# Substitutions in a helical minibinder against a Paraclostridium PRD domain

The binder covered a largely helical surface of a PRD domain-containing protein from Paraclostridium, where hydrophobic side chains lay among charged and polar ones. Its second helix ran along this surface, while its first met a loop and a neighbouring helix.

Target sequence: MDIRLATLHQAGIIDKQTLLYLRNIVIKLKGIGIEENSDDMQRMITHFAMAISRQQKCEVAYEMEDFLYEEVKKDKYYKESLRLWEDIQIDIPIEFSENEKKFMILHLCTLINNK

Starting binder: SRRLDRLLERFLRRLREGVEELRELLSSGNGDGNITAQEVFEVAFEIIAAIDEFAAAYRLLSRRSQ

Backbone model:
Amino acid sequence: MDIRLATLHQAGIIDKQTLLYLRNIVIKLKGIGIEENSDDMQRMITHFAMAISRQQKCEVAYEMEDFLYEEVKKDKYYKESLRLWEDIQIDIPIEFSENEKKFMILHLCTLINNK
Amino acid sequence: SRRLDRLLERFLRRLREGVEELRELLSSGNGDGNITAQEVFEVAFEIIAAIDEFAAAYRLLSRRSQ
Repeated sequence: MDIRLATLHQAGIIDKQTLLYLRNIVIKLKGIGIEENSDDMQRMITHFAMAISRQQKCEVAYEMEDFLYEEVKKDKYYKESLRLWEDIQIDIPIEFSENEKKFMILHLCTLINNK
Repeated sequence: SRRLDRLLERFLRRLREGVEELRELLSSGNGDGNITAQEVFEVAFEIIAAIDEFAAAYRLLSRRSQ
């Protein structure tokens, strides 16, 4: 996990503040029982890093397919994922668009299911 | 399912686009290496992100068949 984040920072994709923030998020998620080295954690953290970078550059992401978000809203862990996102976003140094939030919720649903 | 086929087609399109962009960067990268290196990493992580989004969507949709 930390090697991935360090690589993104060394490549100039994320800044130091974002690196430190994401390291703290990994620690927080580990503290609630989510495996730090799981494939789902790696996927979520990588996406989160790229999303923060896009928001800092005022870039837009691909739109999530409407049918996919409808399935996300039906997921067993959707409400828990929303609650976890609200917890995570308190310390984010930027505002997230609704589209980026949808992708975060997708990743959180898969992450929580596997903990 | 037809929903999974749609996601797969979008994923394959994004993957093809990323590979073509990387190929263009490598073909034109005979100049200053510093700018090219950062651009290569950015495209590589965009490709990784596309793979990761498909994997997350696939896992979520597959659970509904259980």

All structures and binding outcomes were computed, not measured. Each variant was built on and compared with the best design so far, called the template. Residues belong to the binder unless assigned to the target.

## E42T and R64L

In the second helix, E42 lay against target I13 and paired with target K57. R64 formed a salt bridge with target E71 but sat near the like-charged target K74. The variant was predicted to bind more tightly than the starting design and became the template.

T42 only grazed the target, L64 packed against target E71 and K74, and Q38 gained a hydrogen bond to the target G12 backbone. Relief of repulsion at position 64 may have helped, although neither substitution was tested alone.

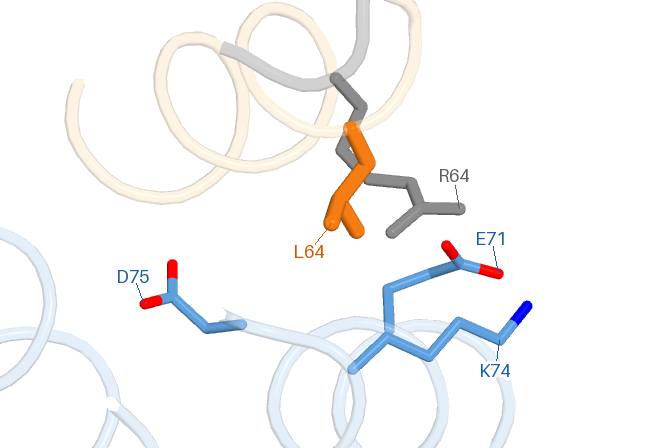
R64L is shown beside target E71, K74 and D75, with the old side chain gray, the new one orange and target residues blue. These views use one predicted model apiece and draw its polar contacts as dashes; a bond that most other predictions lack is treated as absent in the text.

## R10L, A55I and A56T

R10, in the first helix, paired with target E65 and hydrogen-bonded to the target E63 backbone. In the second helix, A55 had no consistent contact and A56 touched target L106. Carrying these substitutions, the binder was predicted to bind better, and all three were kept.

L10 lay against target E65 and F67, I55 reached target R43, and T56 touched target L106, H107 and T110. Together, the added packing apparently outweighed the losses, which included R10's polar contacts and a salt bridge from D52 to target R43.

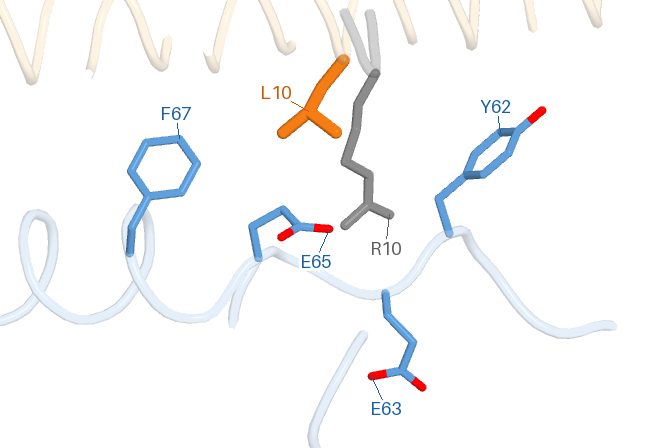
R10L is shown with target Y62, E63, E65 and F67.

## R14W and E53Y

R14 rested on target Y62, and E53 on target F103. Where both became aromatic, predicted affinity slipped, and the template was retained.

W14 touched target Y62 and F103, and Y53 met target L68, F103 and L106, while R3 lost its packing on target F67. The rings may have displaced the first helix, but their broader contacts did not explain the decline.

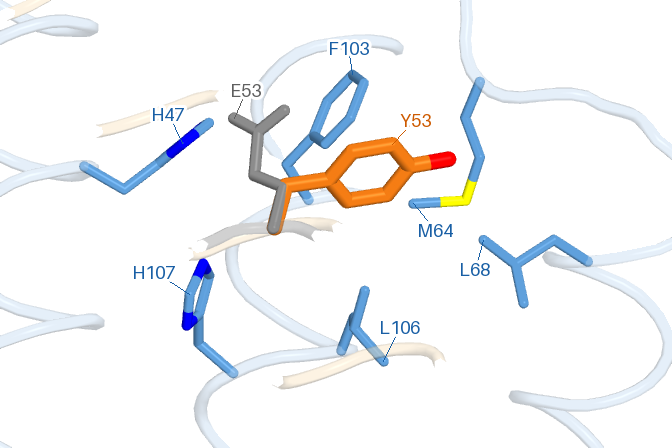
E53Y is shown among target H47, M64, L68, F103, L106 and H107.

## E53D

This substitution shortened the acidic side chain touching target F103 by one methylene group. Predicted binding improved, and D53 was carried forward.

D53 kept that contact and hydrogen-bonded to target H47 and H107. Nearby, T56 gained hydrogen bonds to target H107 and T110, and A57 met target L106. The shorter side chain probably placed its carboxylate better between the histidines and let the helix settle.

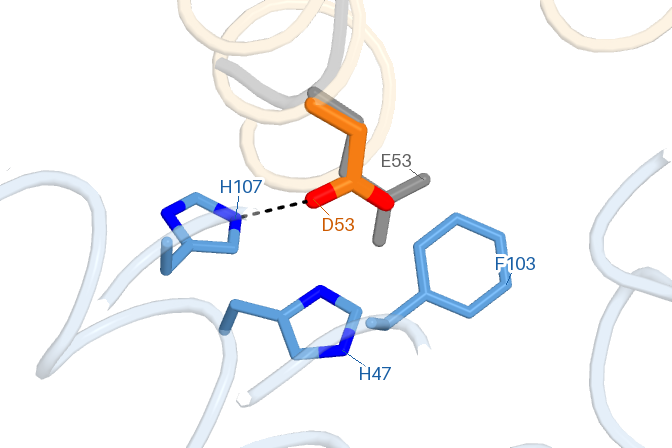
E53D is shown with target H47, F103 and H107.

## L64F

L64, near the binder's C terminus, lay against target E71 and K74. The modelling pointed to a loss of affinity, so leucine was retained.

F64 touched only target K74, and R63 lost a hydrogen bond to target T110. A rigid ring probably fitted the aliphatic stems of these charged residues less well than leucine did.

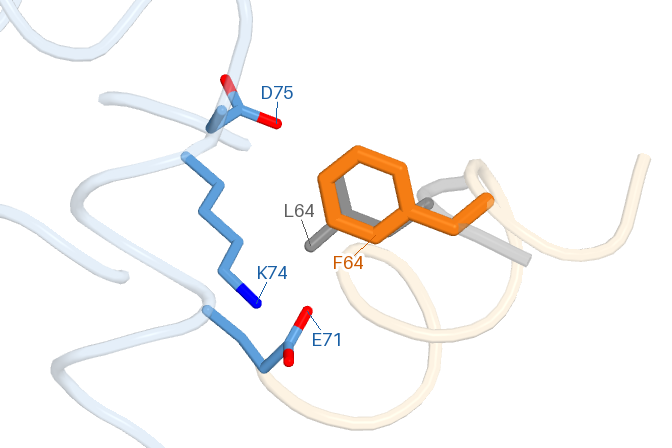
L64F is shown with target E71, K74 and D75.

## R6M and R63K

R6 touched target F67. R63 paired with target D75, hydrogen-bonded to target T110 and lay against target N113. The variant was predicted to be much weaker and was discarded.

M6 still touched target F67, but K63 merely brushed target N113 and N114, and L10, R59 and L60 each lost some packing. Lysine preserved the charge but lacked the branched guanidinium group that can bridge several partners. This was a plausible cause, although R6M may have contributed.

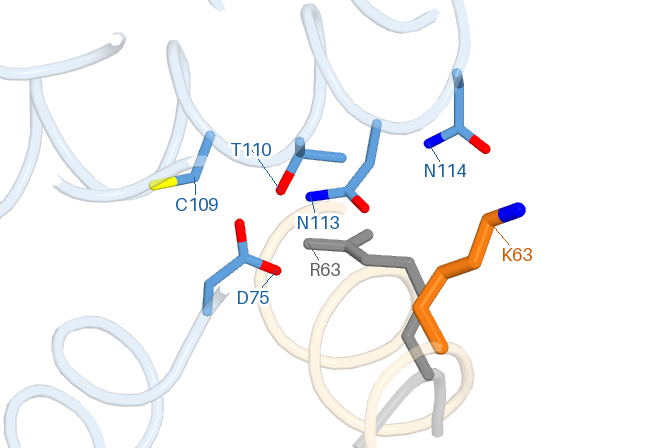
R63K is shown with target D75, C109, T110, N113 and N114.

## D53V and R63Q

D53 engaged target H47 and H107, while R63 linked target D75 and T110. The variant was predicted to bind more loosely, and the template stood.

V53 retained only packing on target F103. Q63 touched target N113 and hydrogen-bonded to target N114, but formed no salt bridge. Losing either set of polar interactions could have accounted for the result.

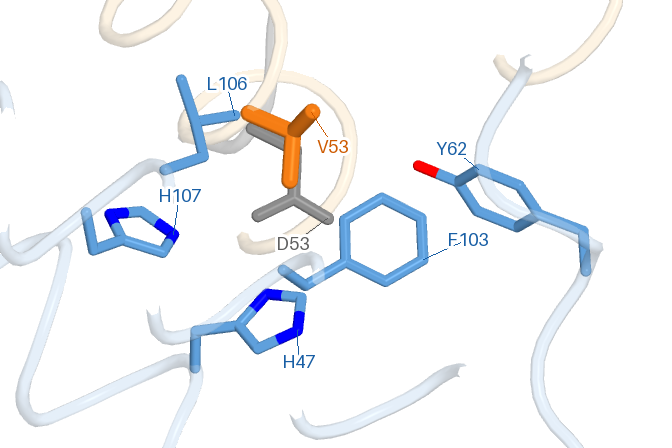
D53V is shown with target H47, Y62, F103, L106 and H107.

## Q38T and V43A

Early in the second helix, Q38 hydrogen-bonded to the backbone of target G12, whereas V43 had no regular partner on the target. With both substitutions, the binder was expected to bind better and became the template.

T38 stayed against target G12 but bonded to the target A11 backbone, and A43 remained out of contact. A short hydroxyl side chain may have suited this helix end, or alanine may have favored the binder's own helix. The effects were not separated.

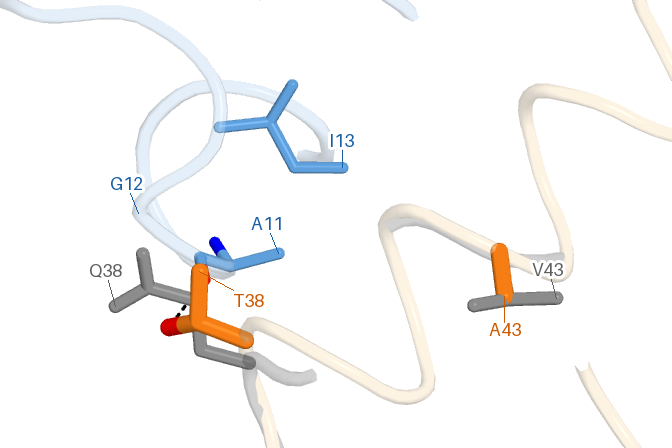
Q38T and V43A are shown with target A11, G12 and I13.

## R14L, R59G and L64M

R14 touched target Y62, and L64 touched target E71 and K74. R59 paired with target D40 and packed on target T110, despite the nearby positive charge of target R43. Predicted affinity fell sharply, and none of the substitutions was kept.

L14 still met target Y62, M64 shifted to target K74 and D75, and G59 made no lasting contact. T56 and A57 also lost interactions. Glycine removed a salt bridge and may have loosened the helix, but its share of the loss was unknown.

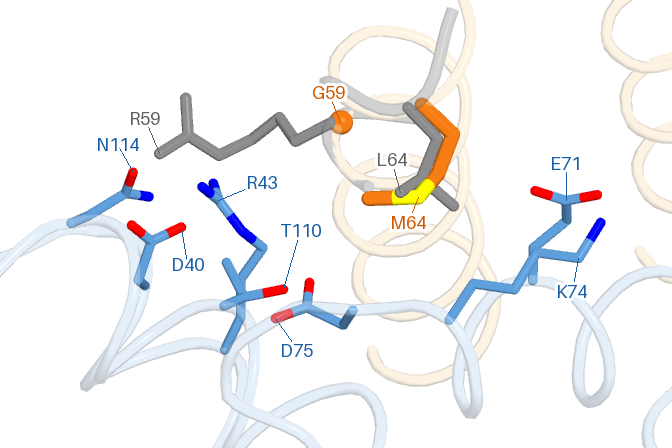
L64M and R59G are shown with target D40, R43, E71, K74, D75, T110 and N114.

## R14Y

Here only R14, which lay against target Y62, was replaced. Computed binding weakened relative to the template, so arginine stayed.

Y14 preserved that packing and added a hydrogen bond to the target E63 backbone, so the contacts did not explain the loss. Arginine's charge may have suited this acidic loop, consistent with the other variants that removed it.

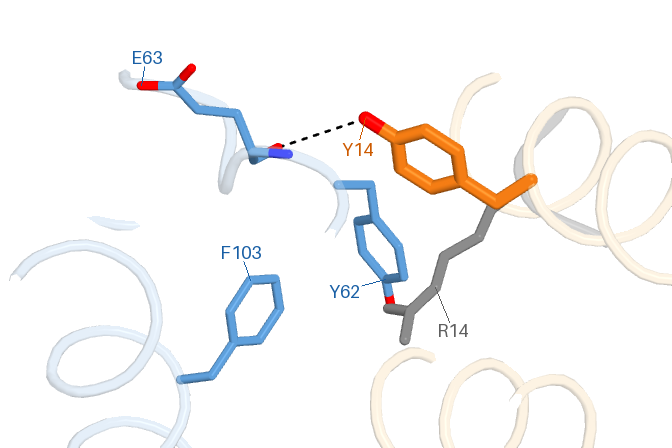
R14Y is shown with target Y62, E63 and F103.

## E20A

E20, in the first helix, had no persistent contact with the target. The prediction suggested no real difference in affinity, and the template was unchanged.

A20 also stayed clear, although E17 gained packing on target Y62. Position 20 probably lay too far from the interface to matter.

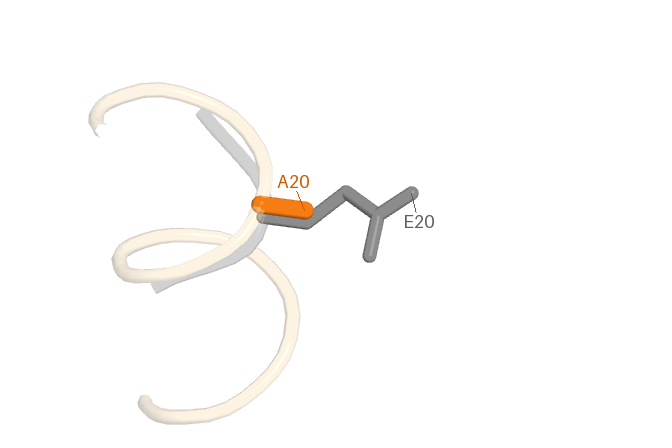
E20A is shown with no target residue near enough to draw.

## R14Y and I48E

R14 packed against target Y62, while I48, midway along the second helix, only skimmed target R4 and T46. The pair was predicted to harm binding and was not adopted.

Y14 stayed on target Y62, and E48 formed a salt bridge with target R4. Because R14Y alone had been unfavorable, it could have accounted for the decline, leaving the value of E48 uncertain.

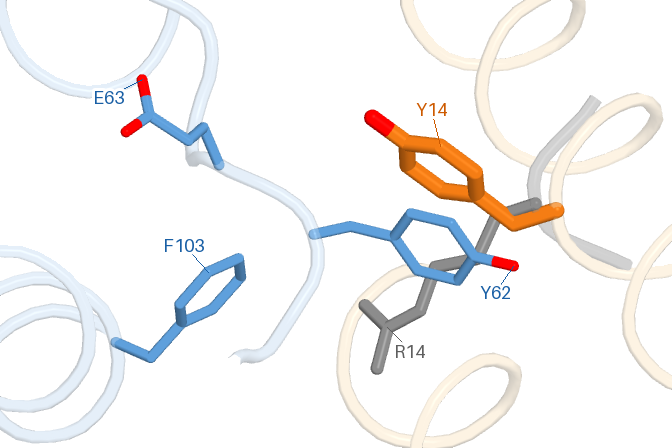
R14Y is shown beside target Y62, E63 and F103.

## F41A and L61I

F41 rested on target A11, and L61 on target E71. In predicted binding, the variant was probably indistinguishable from the template, which was retained.

A41 made only glancing contact, I61 still touched target E71, and R63 gained a hydrogen bond to target N113. The ring at position 41 seemed dispensable, unless the other changes compensated for it.

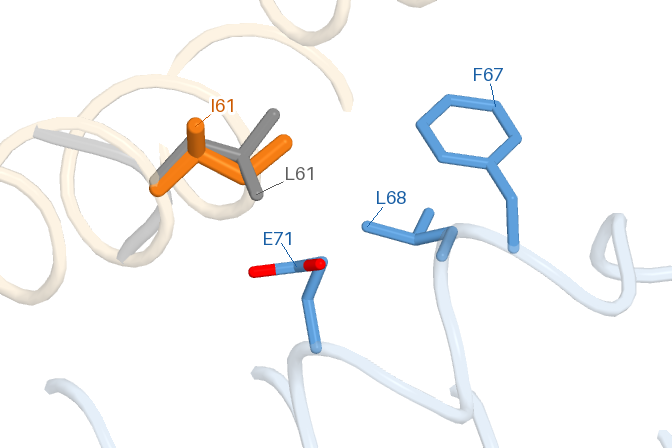
L61I is shown with target F67, L68 and E71.

## F41Y and A57E

F41 touched target A11, while A57 faced target L68 and L106. Carrying both substitutions, the binder was predicted to bind like the template, and neither was kept.

Y41 and E57 preserved those contacts, although T56 lost its hydrogen bond to target H107. Glutamate may have been tolerated by laying its stem against the leucines and leaving its charge exposed.

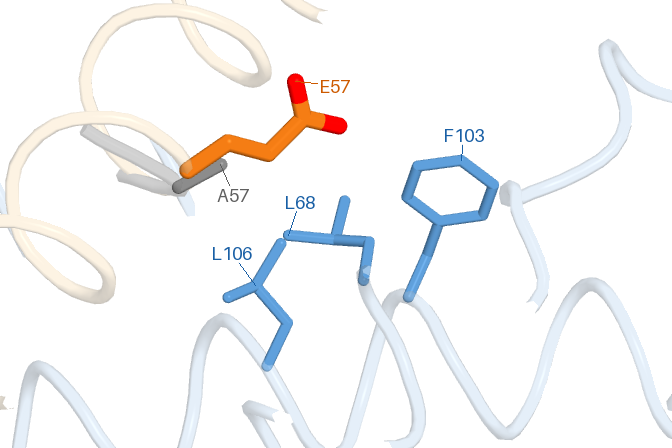
A57E is shown with target L68, F103 and L106.

## E46D and L64F

E46 packed on target M50 and paired with target R54, while L64 lay against target E71 and K74. Where both were replaced, modelled affinity declined, and the template stood.

D46 kept the salt bridge but lost the methionine contact, and F64 had no stable contact. L64F had been unfavorable alone, so the shorter acid was not necessarily responsible.

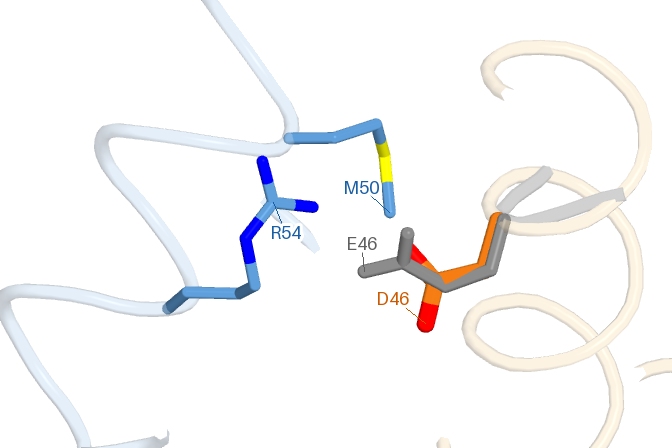
E46D is shown with target M50 and R54.

## R14Y, F41L and T42I

R14 touched target Y62, F41 touched target A11, and T42 lay loosely near target I13, M50 and K57. Predicted binding was greatly weakened, and the variant was discarded.

Y14 and L41 kept their partners, and I42 packed on target I13. However, T38 lost packing on target G12, F45 left target T7, and R6 lost a salt bridge with target E65. The drop exceeded that of R14Y alone, suggesting that the changes at 41 and 42 disturbed this end of the interface.

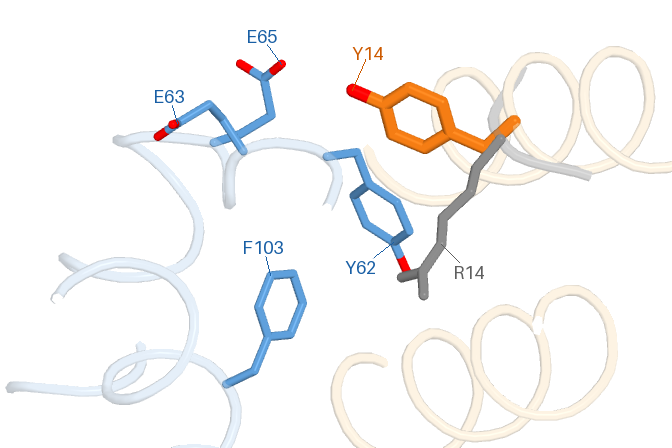
R14Y is shown with target Y62, E63, E65 and F103.

## D52G and L61I

D52 lay against target R43, and L61 against target E71. The pair was predicted to be neutral for binding, and the template was retained.

G52 made little contact, I61 kept its partner, and T56 lost its hydrogen bond to target H107. Neither that bond nor the D52 side chain appeared essential.

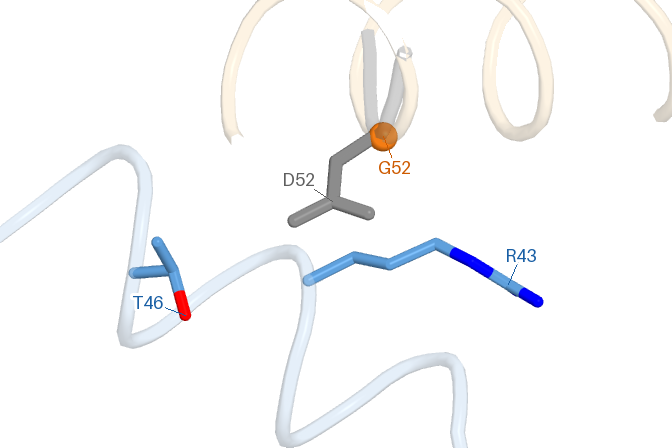
D52G is shown with target R43 and T46.

## I48E and A49V

I48 only brushed target R4 and T46, and A49 scarcely reached target M50. The variant was computed to bind more tightly and became the template.

E48 paired with target R4, while V49 packed against target T46, H47 and M50. F45 lost contact with target T7, and T56 its bond to target H107. Valine probably filled space left by alanine alongside a complementary charge pair, although neither substitution was tested alone.

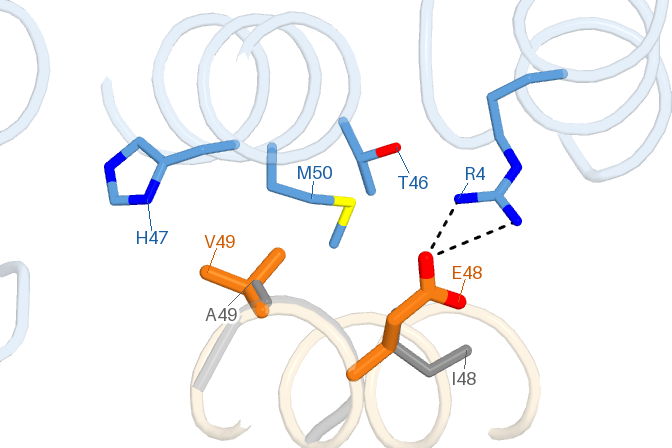
A49V and I48E are shown with target R4, T46, H47 and M50.

## The resulting design

The best design carried R10L, Q38T, E42T, V43A, I48E, A49V, E53D, A55I, A56T and R64L. Its interface was modelled with confidence, and it was predicted to bind far better than the starting binder.

Final sequence: SRRLDRLLELFLRRLREGVEELRELLSSGNGDGNITATEVFTAAFEIEVAIDDFITAYRLLSRLSQ

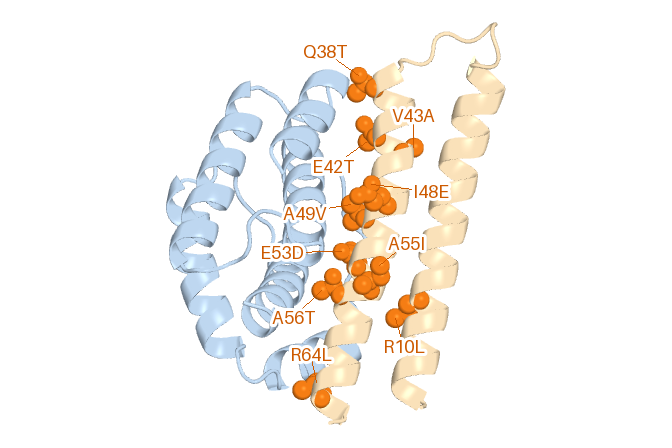
The final complex is shown with the target pale blue, the binder pale orange and side chains differing from the start as orange spheres.

## What the predictions favored at this target

The second helix carried most of the interface. Single substitutions gave the clearest preferences: aspartate at 53 facing target H47 and H107, leucine over phenylalanine at 64 against target E71 and K74, and arginine over tyrosine at 14 beside target Y62.

Combined substitutions favored moderately sized side chains for packing: L10 on target F67, V49 on target M50, I55 on target R43 and T56 on target L106. They also supported T38 at the target A11 backbone and arginines at 59 and 63, facing target D40 and D75. F45, never varied, covered target L8, I13 and M50, while E46 and E48 complemented target R54 and R4.

Positions 20, 41, 52, 57 and 61 appeared to tolerate certain replacements. The predictions argued against replacing R14, R59 or R63, removing the acid at 53, or introducing aromatic rings at 14, 53 or 64, even where a larger side chain added contacts.